Client: This site on a YlbF family regulator from Clostridia mixes greasy helical patches with glutamines, serines and exposed loop backbone. How does a nanobody cover the first while satisfying the hydrogen bonds of the rest?

The target is MNYDALRALEQSLRDSREVLEYKRLKELVEENETTRALIKEHKRLQMLVQMSSMAGQRVPEEEMQRFQQISSLLYAGTDTSRYLVAEMRLQQVMADIYNAINQASGLSLELPGLS

The starting nanobody is QVQLQESGGGLVAAGGSLRLSCAASGNILSFNAVGWYRQAPGKERELVASISIIERTYYADSVKGRFTISRDNAKNTVYLAMASLKPEDTAVYYCAAAFVPYLRTGRFPSEDNVYWGQGTQVTVSS

Predicted starting complex, target first:
């Protein structure tokens, strides 16, 4: 396996608009302790909803309402909204890379959250 | 809490066009994906089109090239522009929204964690 291509991919990713924008926005929004706590709780709830949905299970109503409320607050703010969108764009880039590598190898391994 | 209201359905001749609207009572940006399902009599509900918060789109093969999904965040609304309508497109169309990540197949992961509108009838006469 030639790892020169991997290093080229790493550098391309490090220099990408998606990574640079995500890192900049993350630093900006996490300066505020309250915003940092809301983002952390938002990520926890997002994972809960994703894992429950993959298992065919309903998320408890209280947790879903909390996710909806926190999402509303974060998407109402200009910088926090931009941060969440930038994070989603980067997550899509990572999914695209995973899919390309998976197709190239011919391995039919299904990973949680990536299928 | 979150409510989705469809509008724009009706009766149209084959080859005609319609535009469906899905207005949300909450902030539509808080959903990871919003889309349209349809259900014809005696058939299972199927995903027609979806759009993610990063504006990635999915279309079922049966509507690709004829239908266009779009989002207007200022109006808190998602649209489905339907052109070159066929009798096979006759169905109740449902707006659906999910907080979960957009899947590679375009399908929403589970109806238990999806918010649904009441549906709007589209009837395409031959």
């Amino acid at each position: 396996m030639n790892y020169d291509a991997l290093r080229a991919l790493e550098q391309s990713l490090r220099d990408s608009r998606e990574v640079l924008e995500y890192k900049r926005l993350k630093e900006l929004v996490e300066e505020n302790e309250t915003t940092r706590a809301l983002i952390k709780e938002h990520k926890r709830l997002q994972m809960l909803v994703q894992m429950s949905s993959m298992a065919g299970q309903r998320v408890p109503e209280e947790e879903m309402q909390r996710f909806q409320q926190i999402s509303s607050l974060l998407y109402a703010g200009t910088d926090t909204s931009r941060y969440l969108v930038a994070e989603m764009r980067l997550q899509q880039v990572m999914a695209d890379i995973y899919n390309a590598i998976n197709q190239a190898s011919g391995l039919s391994l299904e990973l949680p959250g990536l299928s | 809490q979150v409510q989705l209201q469809e509008s724009g359905g009706g009766l149209v001749a084959a080859g005609g066009s319609l535009r469906l609207s899905c207005a949300a009572s909450g902030n539509i940006l808080s959903f990871n994906a919003v889309g349209w399902y349809r259900q014809a009599p005696g058939k299972e509900r199927e995903l027609v089109a979806s759009i993610s918060i990063i504006e990635r789109t999915y279309y079922a093969d049966s509507v690709k090239g004829r239908f266009t999904i779009s989002r207007d965040n200022a109006k808190n609304t998602v649209y489905l522009a339907m052109a070159s309508l066929k009798p096979e497109d006759t169905a109740v169309y449902y707006c659906a929204a999910a907080f979960v990540p957009y899947l590679r197949t375009g399908r929403f992961p589970s109806e238990d964690n999806v918010y649904w509108g009441q549906g709007t009838q589209v009837t395409v006469s031959s």

Consultant: Initially, the binder's CDR1 lies against target S71 and Y75, CDR2 covers target M88 and Q92, and CDR3 reaches target V49, F67 and the loop around R58. All structures and binding effects here come from computation, not experiment. Numbering is sequential along each chain, not an antibody scheme. Each trial swaps binder residues in the parent, the best design so far.

Client: Is D112N a gain-of-affinity swap?

Consultant: Yes, predicted affinity improves, and this becomes the parent. Either side chain at this CDR3 position rests against target R58, so that contact doesn't explain the benefit of removing the charge. Elsewhere, binder V100 gains target Q46, and binder L103 forms a backbone hydrogen bond with target S115.

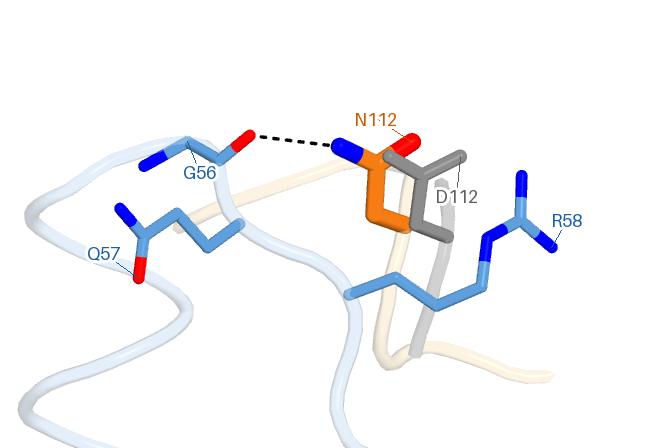
D112N is shown with the old side chain gray, the new one orange, and target G56, Q57 and R58 blue. The close-ups each come from a single predicted structure, whose polar contacts are dashed; only those that persist from model to model count as bonds in the text.

Client: Could N32W give the binder a tighter hold?

Consultant: No, the modelled hold is far looser. This CDR1 residue trades target M88 for M64, the pose shifts, and binder L29 and I53 both leave target Y75. Tryptophan is probably too bulky to fit without moving the nanobody.

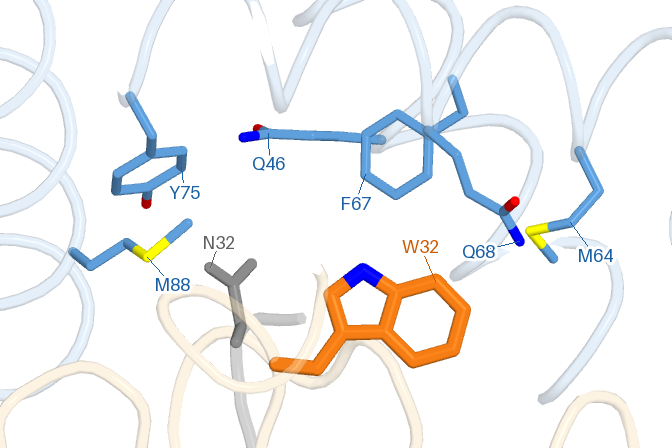
N32W is shown with target M64, Y75 and M88.

Client: What happens to binding if we go with V100T+L103M?

Consultant: Predicted binding gets weaker. In CDR3, valine sits against target Q46, V49 and Q50, whereas the more polar threonine only grazes that helix. Leucine covers target M88, Q91, Q92 and A95, while methionine finds no lasting contact. Either loss could be responsible.

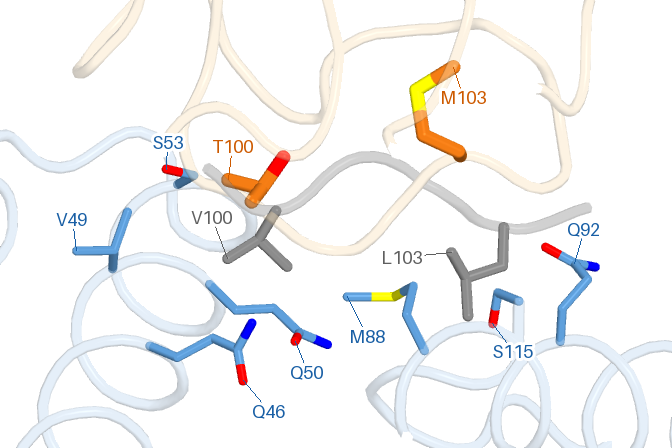
V100T+L103M is shown with target V49, Q50, M88 and Q92.

Client: Is S110H+N113L deleterious to binding?

Consultant: Yes, it is predicted to be severely deleterious. The pose shifts, and CDR3 position 110 moves from target S53 to Q57 and R58. Binder N113 hydrogen-bonds to target S53 and the backbone of Q57 and V59; leucine merely touches S53. Losing the amide is a plausible cause, though this trial doesn't separate the swaps.

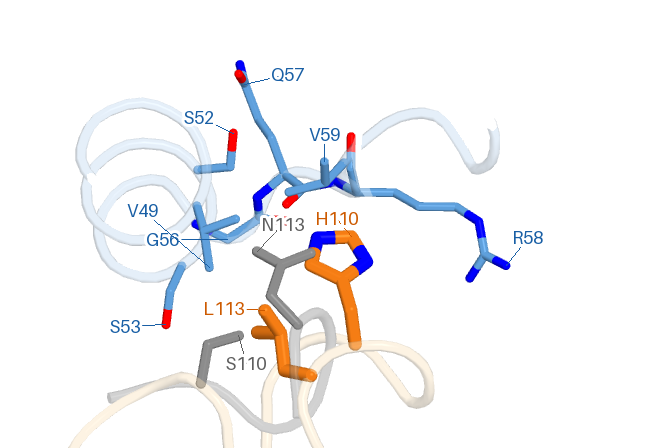
S110H+N113L is shown with target S53, Q57, R58 and V59.

Client: How does I54M fare compared with the parent?

Consultant: It fares worse in the prediction. Both side chains at this CDR2 position meet target M88, R89 and Q92. Despite some new CDR3 contacts, binder I53 loses target Y75 and binder L103 loses target Q92, so the cost may be indirect.

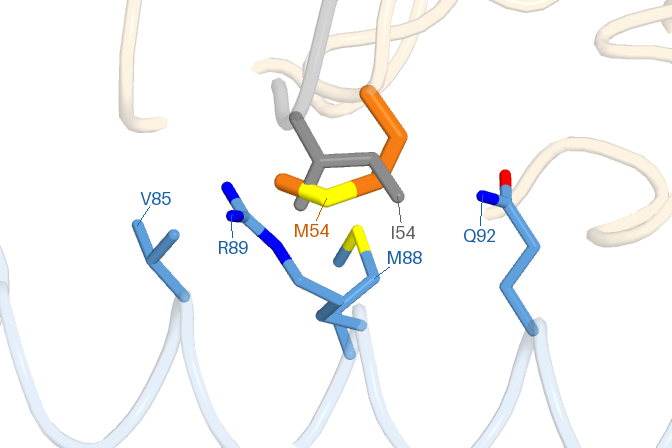
I54M is shown with target V85, M88, R89 and Q92.

Client: Tighter or looser binding after N113Y?

Consultant: Much looser, as modelled. Tyrosine lies against target V49, S53 and V59 and keeps the hydrogen bond to the Q57 backbone, but gives up those to S53 and V59. This suggests that a ring's extra surface cannot replace a small amide's bonds here.

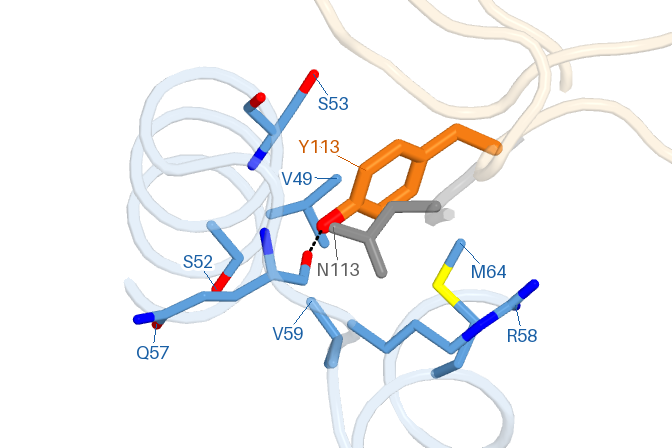
N113Y is shown with target V49, S53, Q57 and V59.

Client: Does I53V+R104H bring a gain in affinity?

Consultant: No, it sharply reduces predicted affinity. In CDR2, valine keeps isoleucine's contacts with target Y75 and M88. In CDR3, arginine leans on target N99 and shares a backbone hydrogen bond with target S115, whereas histidine only brushes that region. Neighbouring L103 also loses target A95 and S115. The visible damage centres on CDR3, but valine may contribute.

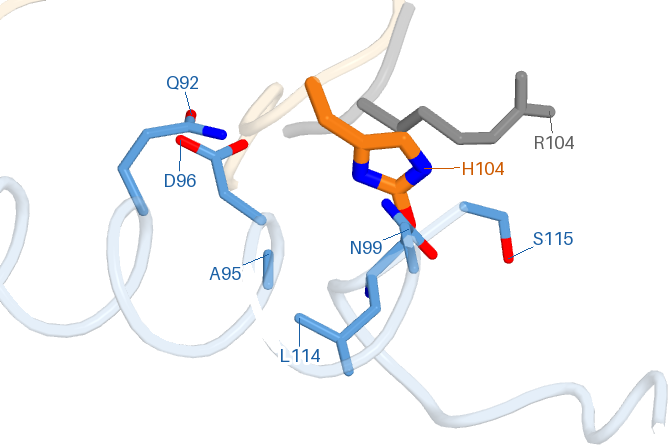
R104H is shown with target D96, N99 and S115.

Client: Could Y58D+L103F tighten the hold?

Consultant: No, a looser hold is expected. The CDR2 tyrosine hydrogen-bonds to target Q92, while the shorter aspartate has no stable partner. Phenylalanine retains target M88 and Q92 but lacks leucine's contacts with Q91 and A95 and its backbone hydrogen bonds. Both swaps could matter.

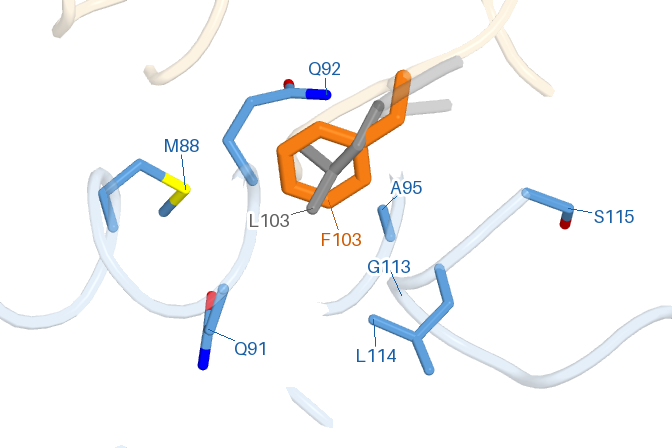
L103F is shown with target M88, Q91, Q92 and A95.

Client: What happens to binding with F99A+R104Q?

Consultant: It weakens in the model. In CDR3, phenylalanine spans target M64, F67 and Q68, and alanine reaches only F67. Glutamine hydrogen-bonds to the backbone of target L114 and S115 but drops arginine's contact with target N99. Reduced hydrophobic cover is a reasonable guess, although neither swap is tested alone.

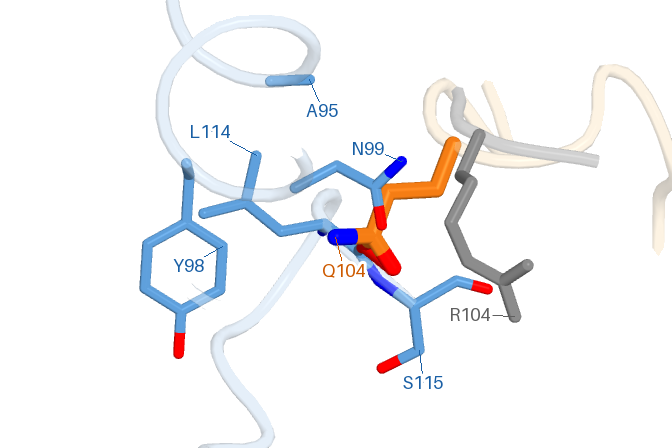
R104Q is shown with target N99, L114 and S115.

Client: Is Y58G+L103I deleterious?

Consultant: Yes, strongly so by the prediction. Glycine cannot make tyrosine's hydrogen bond to target Q92, and isoleucine keeps none of leucine's steady contacts around target Q92 and A95. Branching next to the backbone may fit poorly there, or glycine may loosen CDR2.

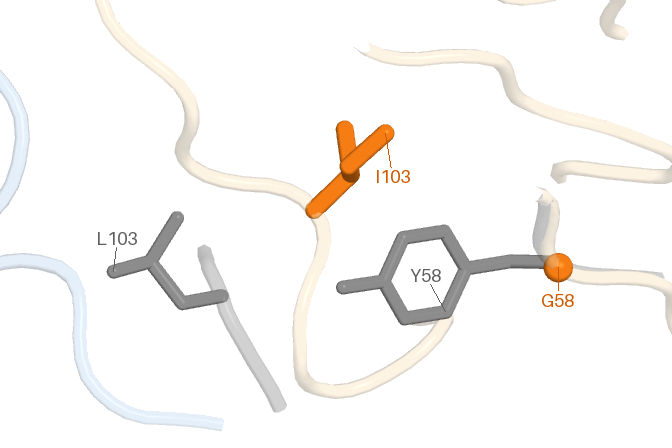
Y58G+L103I is shown with the old binder laid onto the new pose and no target residue near enough to draw.

Client: How does P101Y+Y102S fare against the parent?

Consultant: It is predicted to fare better, and both CDR3 swaps join D112N in the parent. Proline has no persistent contact, and the tyrosine replacing it only skims target M88 and Q92. At binder 102, a ring resting on target S115 gives way to a serine hydrogen-bonded to that residue's backbone, though binder L103 loses its own bond there. The new bond or an altered loop shape could explain the gain.

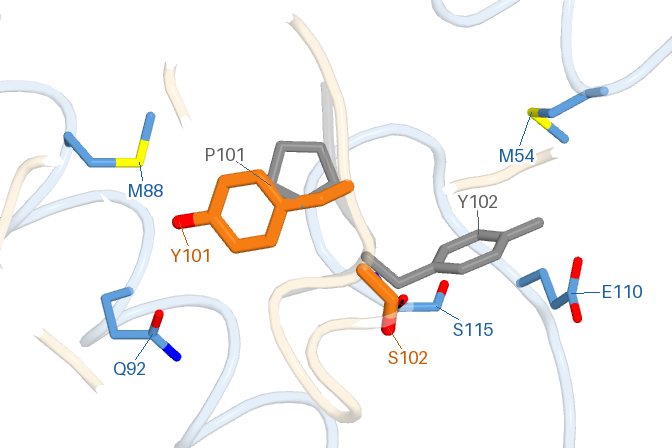
P101Y+Y102S is shown with target M88, Q92 and S115.

Client: Tighter or looser after L103G?

Consultant: Looser, as computed. Leucine fits against target Q91, Q92 and A95, with a backbone hydrogen bond to Q92; glycine hardly reaches Q92. This swap comes alone, so it is direct evidence for the leucine, which probably both buries surface and steadies the loop.

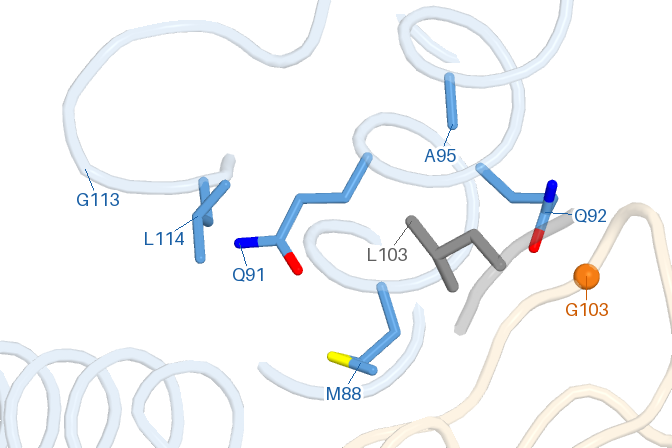
L103G is shown with target Q91, Q92 and A95.

Client: Is F99I a gain-of-affinity swap?

Consultant: Yes, computed affinity improves, and the parent takes it on. Isoleucine keeps target M64 and F67 and exchanges Q68 for V49. Binder S30 now hydrogen-bonds to target S72 and the Q68 backbone. A compact hydrocarbon seems to suit this greasy patch while leaving CDR1 room to settle.

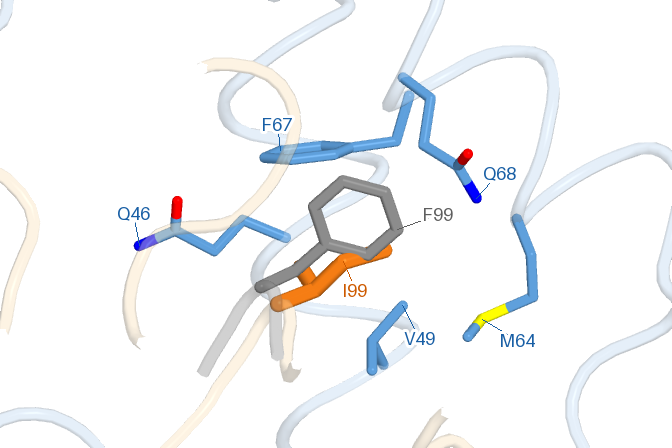
F99I is shown with target V49, M64, F67 and Q68.

Client: Could F31N+I99W give a tighter hold?

Consultant: No, the predicted hold is far looser. CDR1 position 31 moves from target Q68 to Y75, and tryptophan abandons target V49 for Q68. Binder S30 loses target Q68, and binder L29 loses target Y75. The large ring may crowd CDR1, but removing the binder's F31 could also disturb it.

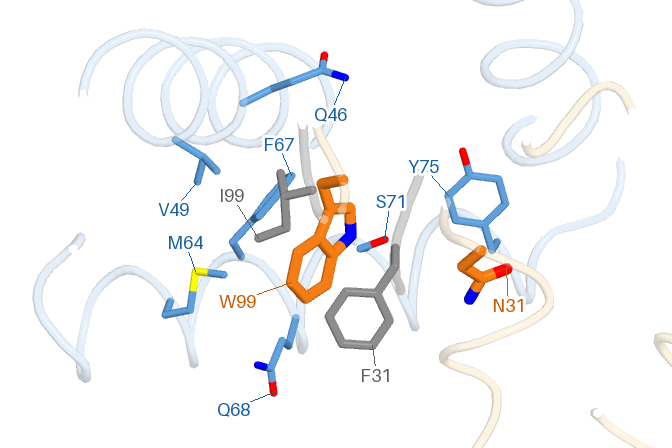
F31N+I99W is shown with target V49, F67, Q68 and Y75.

Client: What happens if we go with I54L?

Consultant: Nothing really; predicted binding is roughly unchanged, and the parent keeps isoleucine. Leucine preserves the contacts with target V85, M88 and R89 and loses only Q92. Given methionine's result, a branched hydrocarbon may be what this position prefers.

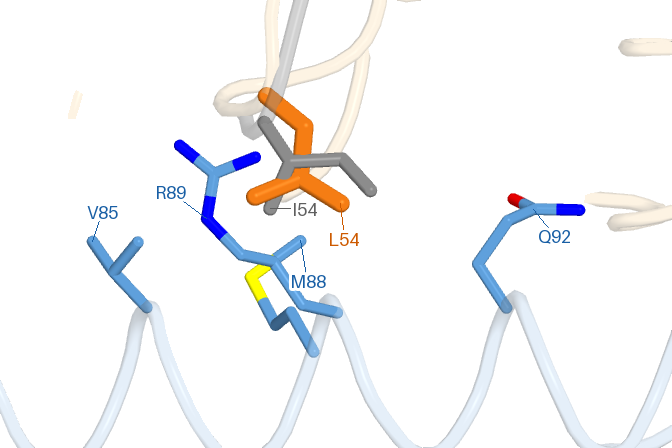
I54L is shown with target V85, M88, R89 and Q92.

Client: Is I99F+S102N deleterious to binding?

Consultant: Yes, the model finds it deleterious. Phenylalanine again takes target Q68 instead of V49, and binder S30 loses its hydrogen bonds to target Q68 and S72. Asparagine touches target S115 without serine's bond to the backbone. That agrees with the F99I trial, though either swap may carry a cost.

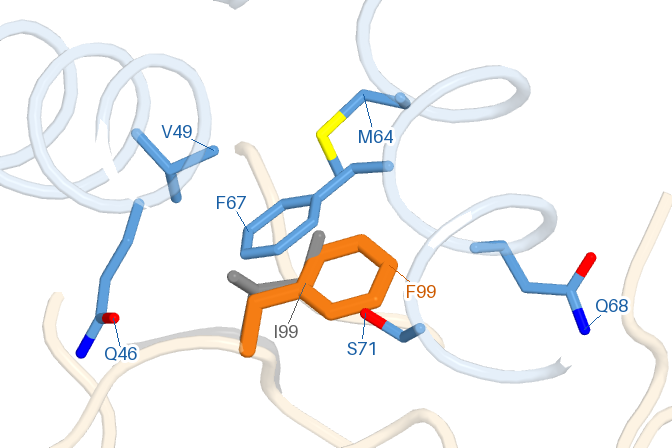
I99F is shown with target V49, M64, F67 and Q68.

Client: How does I99P+N112D fare beside the parent?

Consultant: It is expected to fare worse. Proline keeps target V49 and F67 but misses M64, and binder S30 again loses its hydrogen bonds. In this parent, binder N112 hydrogen-bonds to target R58 and the G56 backbone, whereas aspartate just touches G56. Aspartate's side chain cannot donate a hydrogen bond, which may matter, but proline's effect is mixed in.

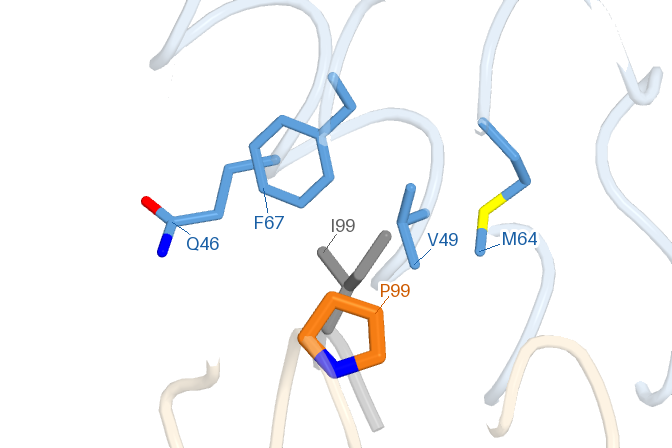
I99P is shown with target V49, M64 and F67.

Client: Which design comes out best overall?

Consultant: The one carrying D112N+P101Y+Y102S+F99I. It is predicted to bind far better than the start, and its interface is modelled with confidence.

Its sequence is QVQLQESGGGLVAAGGSLRLSCAASGNILSFNAVGWYRQAPGKERELVASISIIERTYYADSVKGRFTISRDNAKNTVYLAMASLKPEDTAVYYCAAAIVYSLRTGRFPSENNVYWGQGTQVTVSS

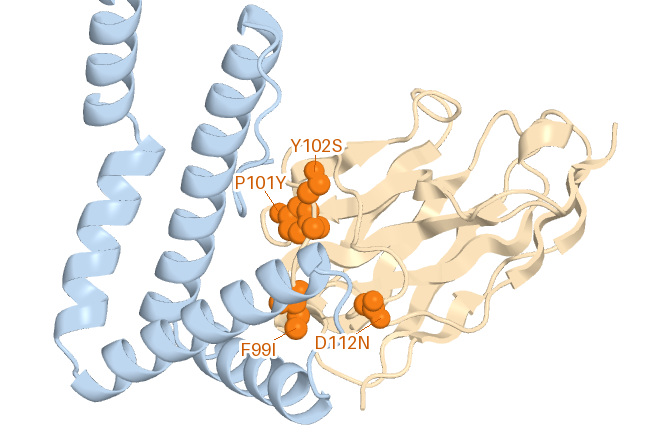
The final complex is shown with the target pale blue, the binder pale orange, and side chains that differ from the start as orange spheres.

Client: So what does this target want from a binder?

Consultant: The predictions favor medium-sized, branched hydrocarbons on the helices: binder I99 against target V49, M64 and F67, binder L103 against target Q91, Q92 and A95, and isoleucine or leucine at binder 54 against target V85, M88 and R89.

Along the target's loops, they favor small polar side chains that can bond to exposed backbone. Binder N112 and N113 serve the stretch from target G56 to V59, and binder S102 serves target S115, although its gain is seen only together with Y101. Binder Y58, V100 and R104 look worth keeping, but that evidence comes from paired swaps.

They disfavor large rings at binder 32, 99 and 113, methionine at 54, and stripping the side chain from 103. They also caution against choosing by charge alone: beside target R58, a neutral amide at binder 112 is predicted to do better than an acid.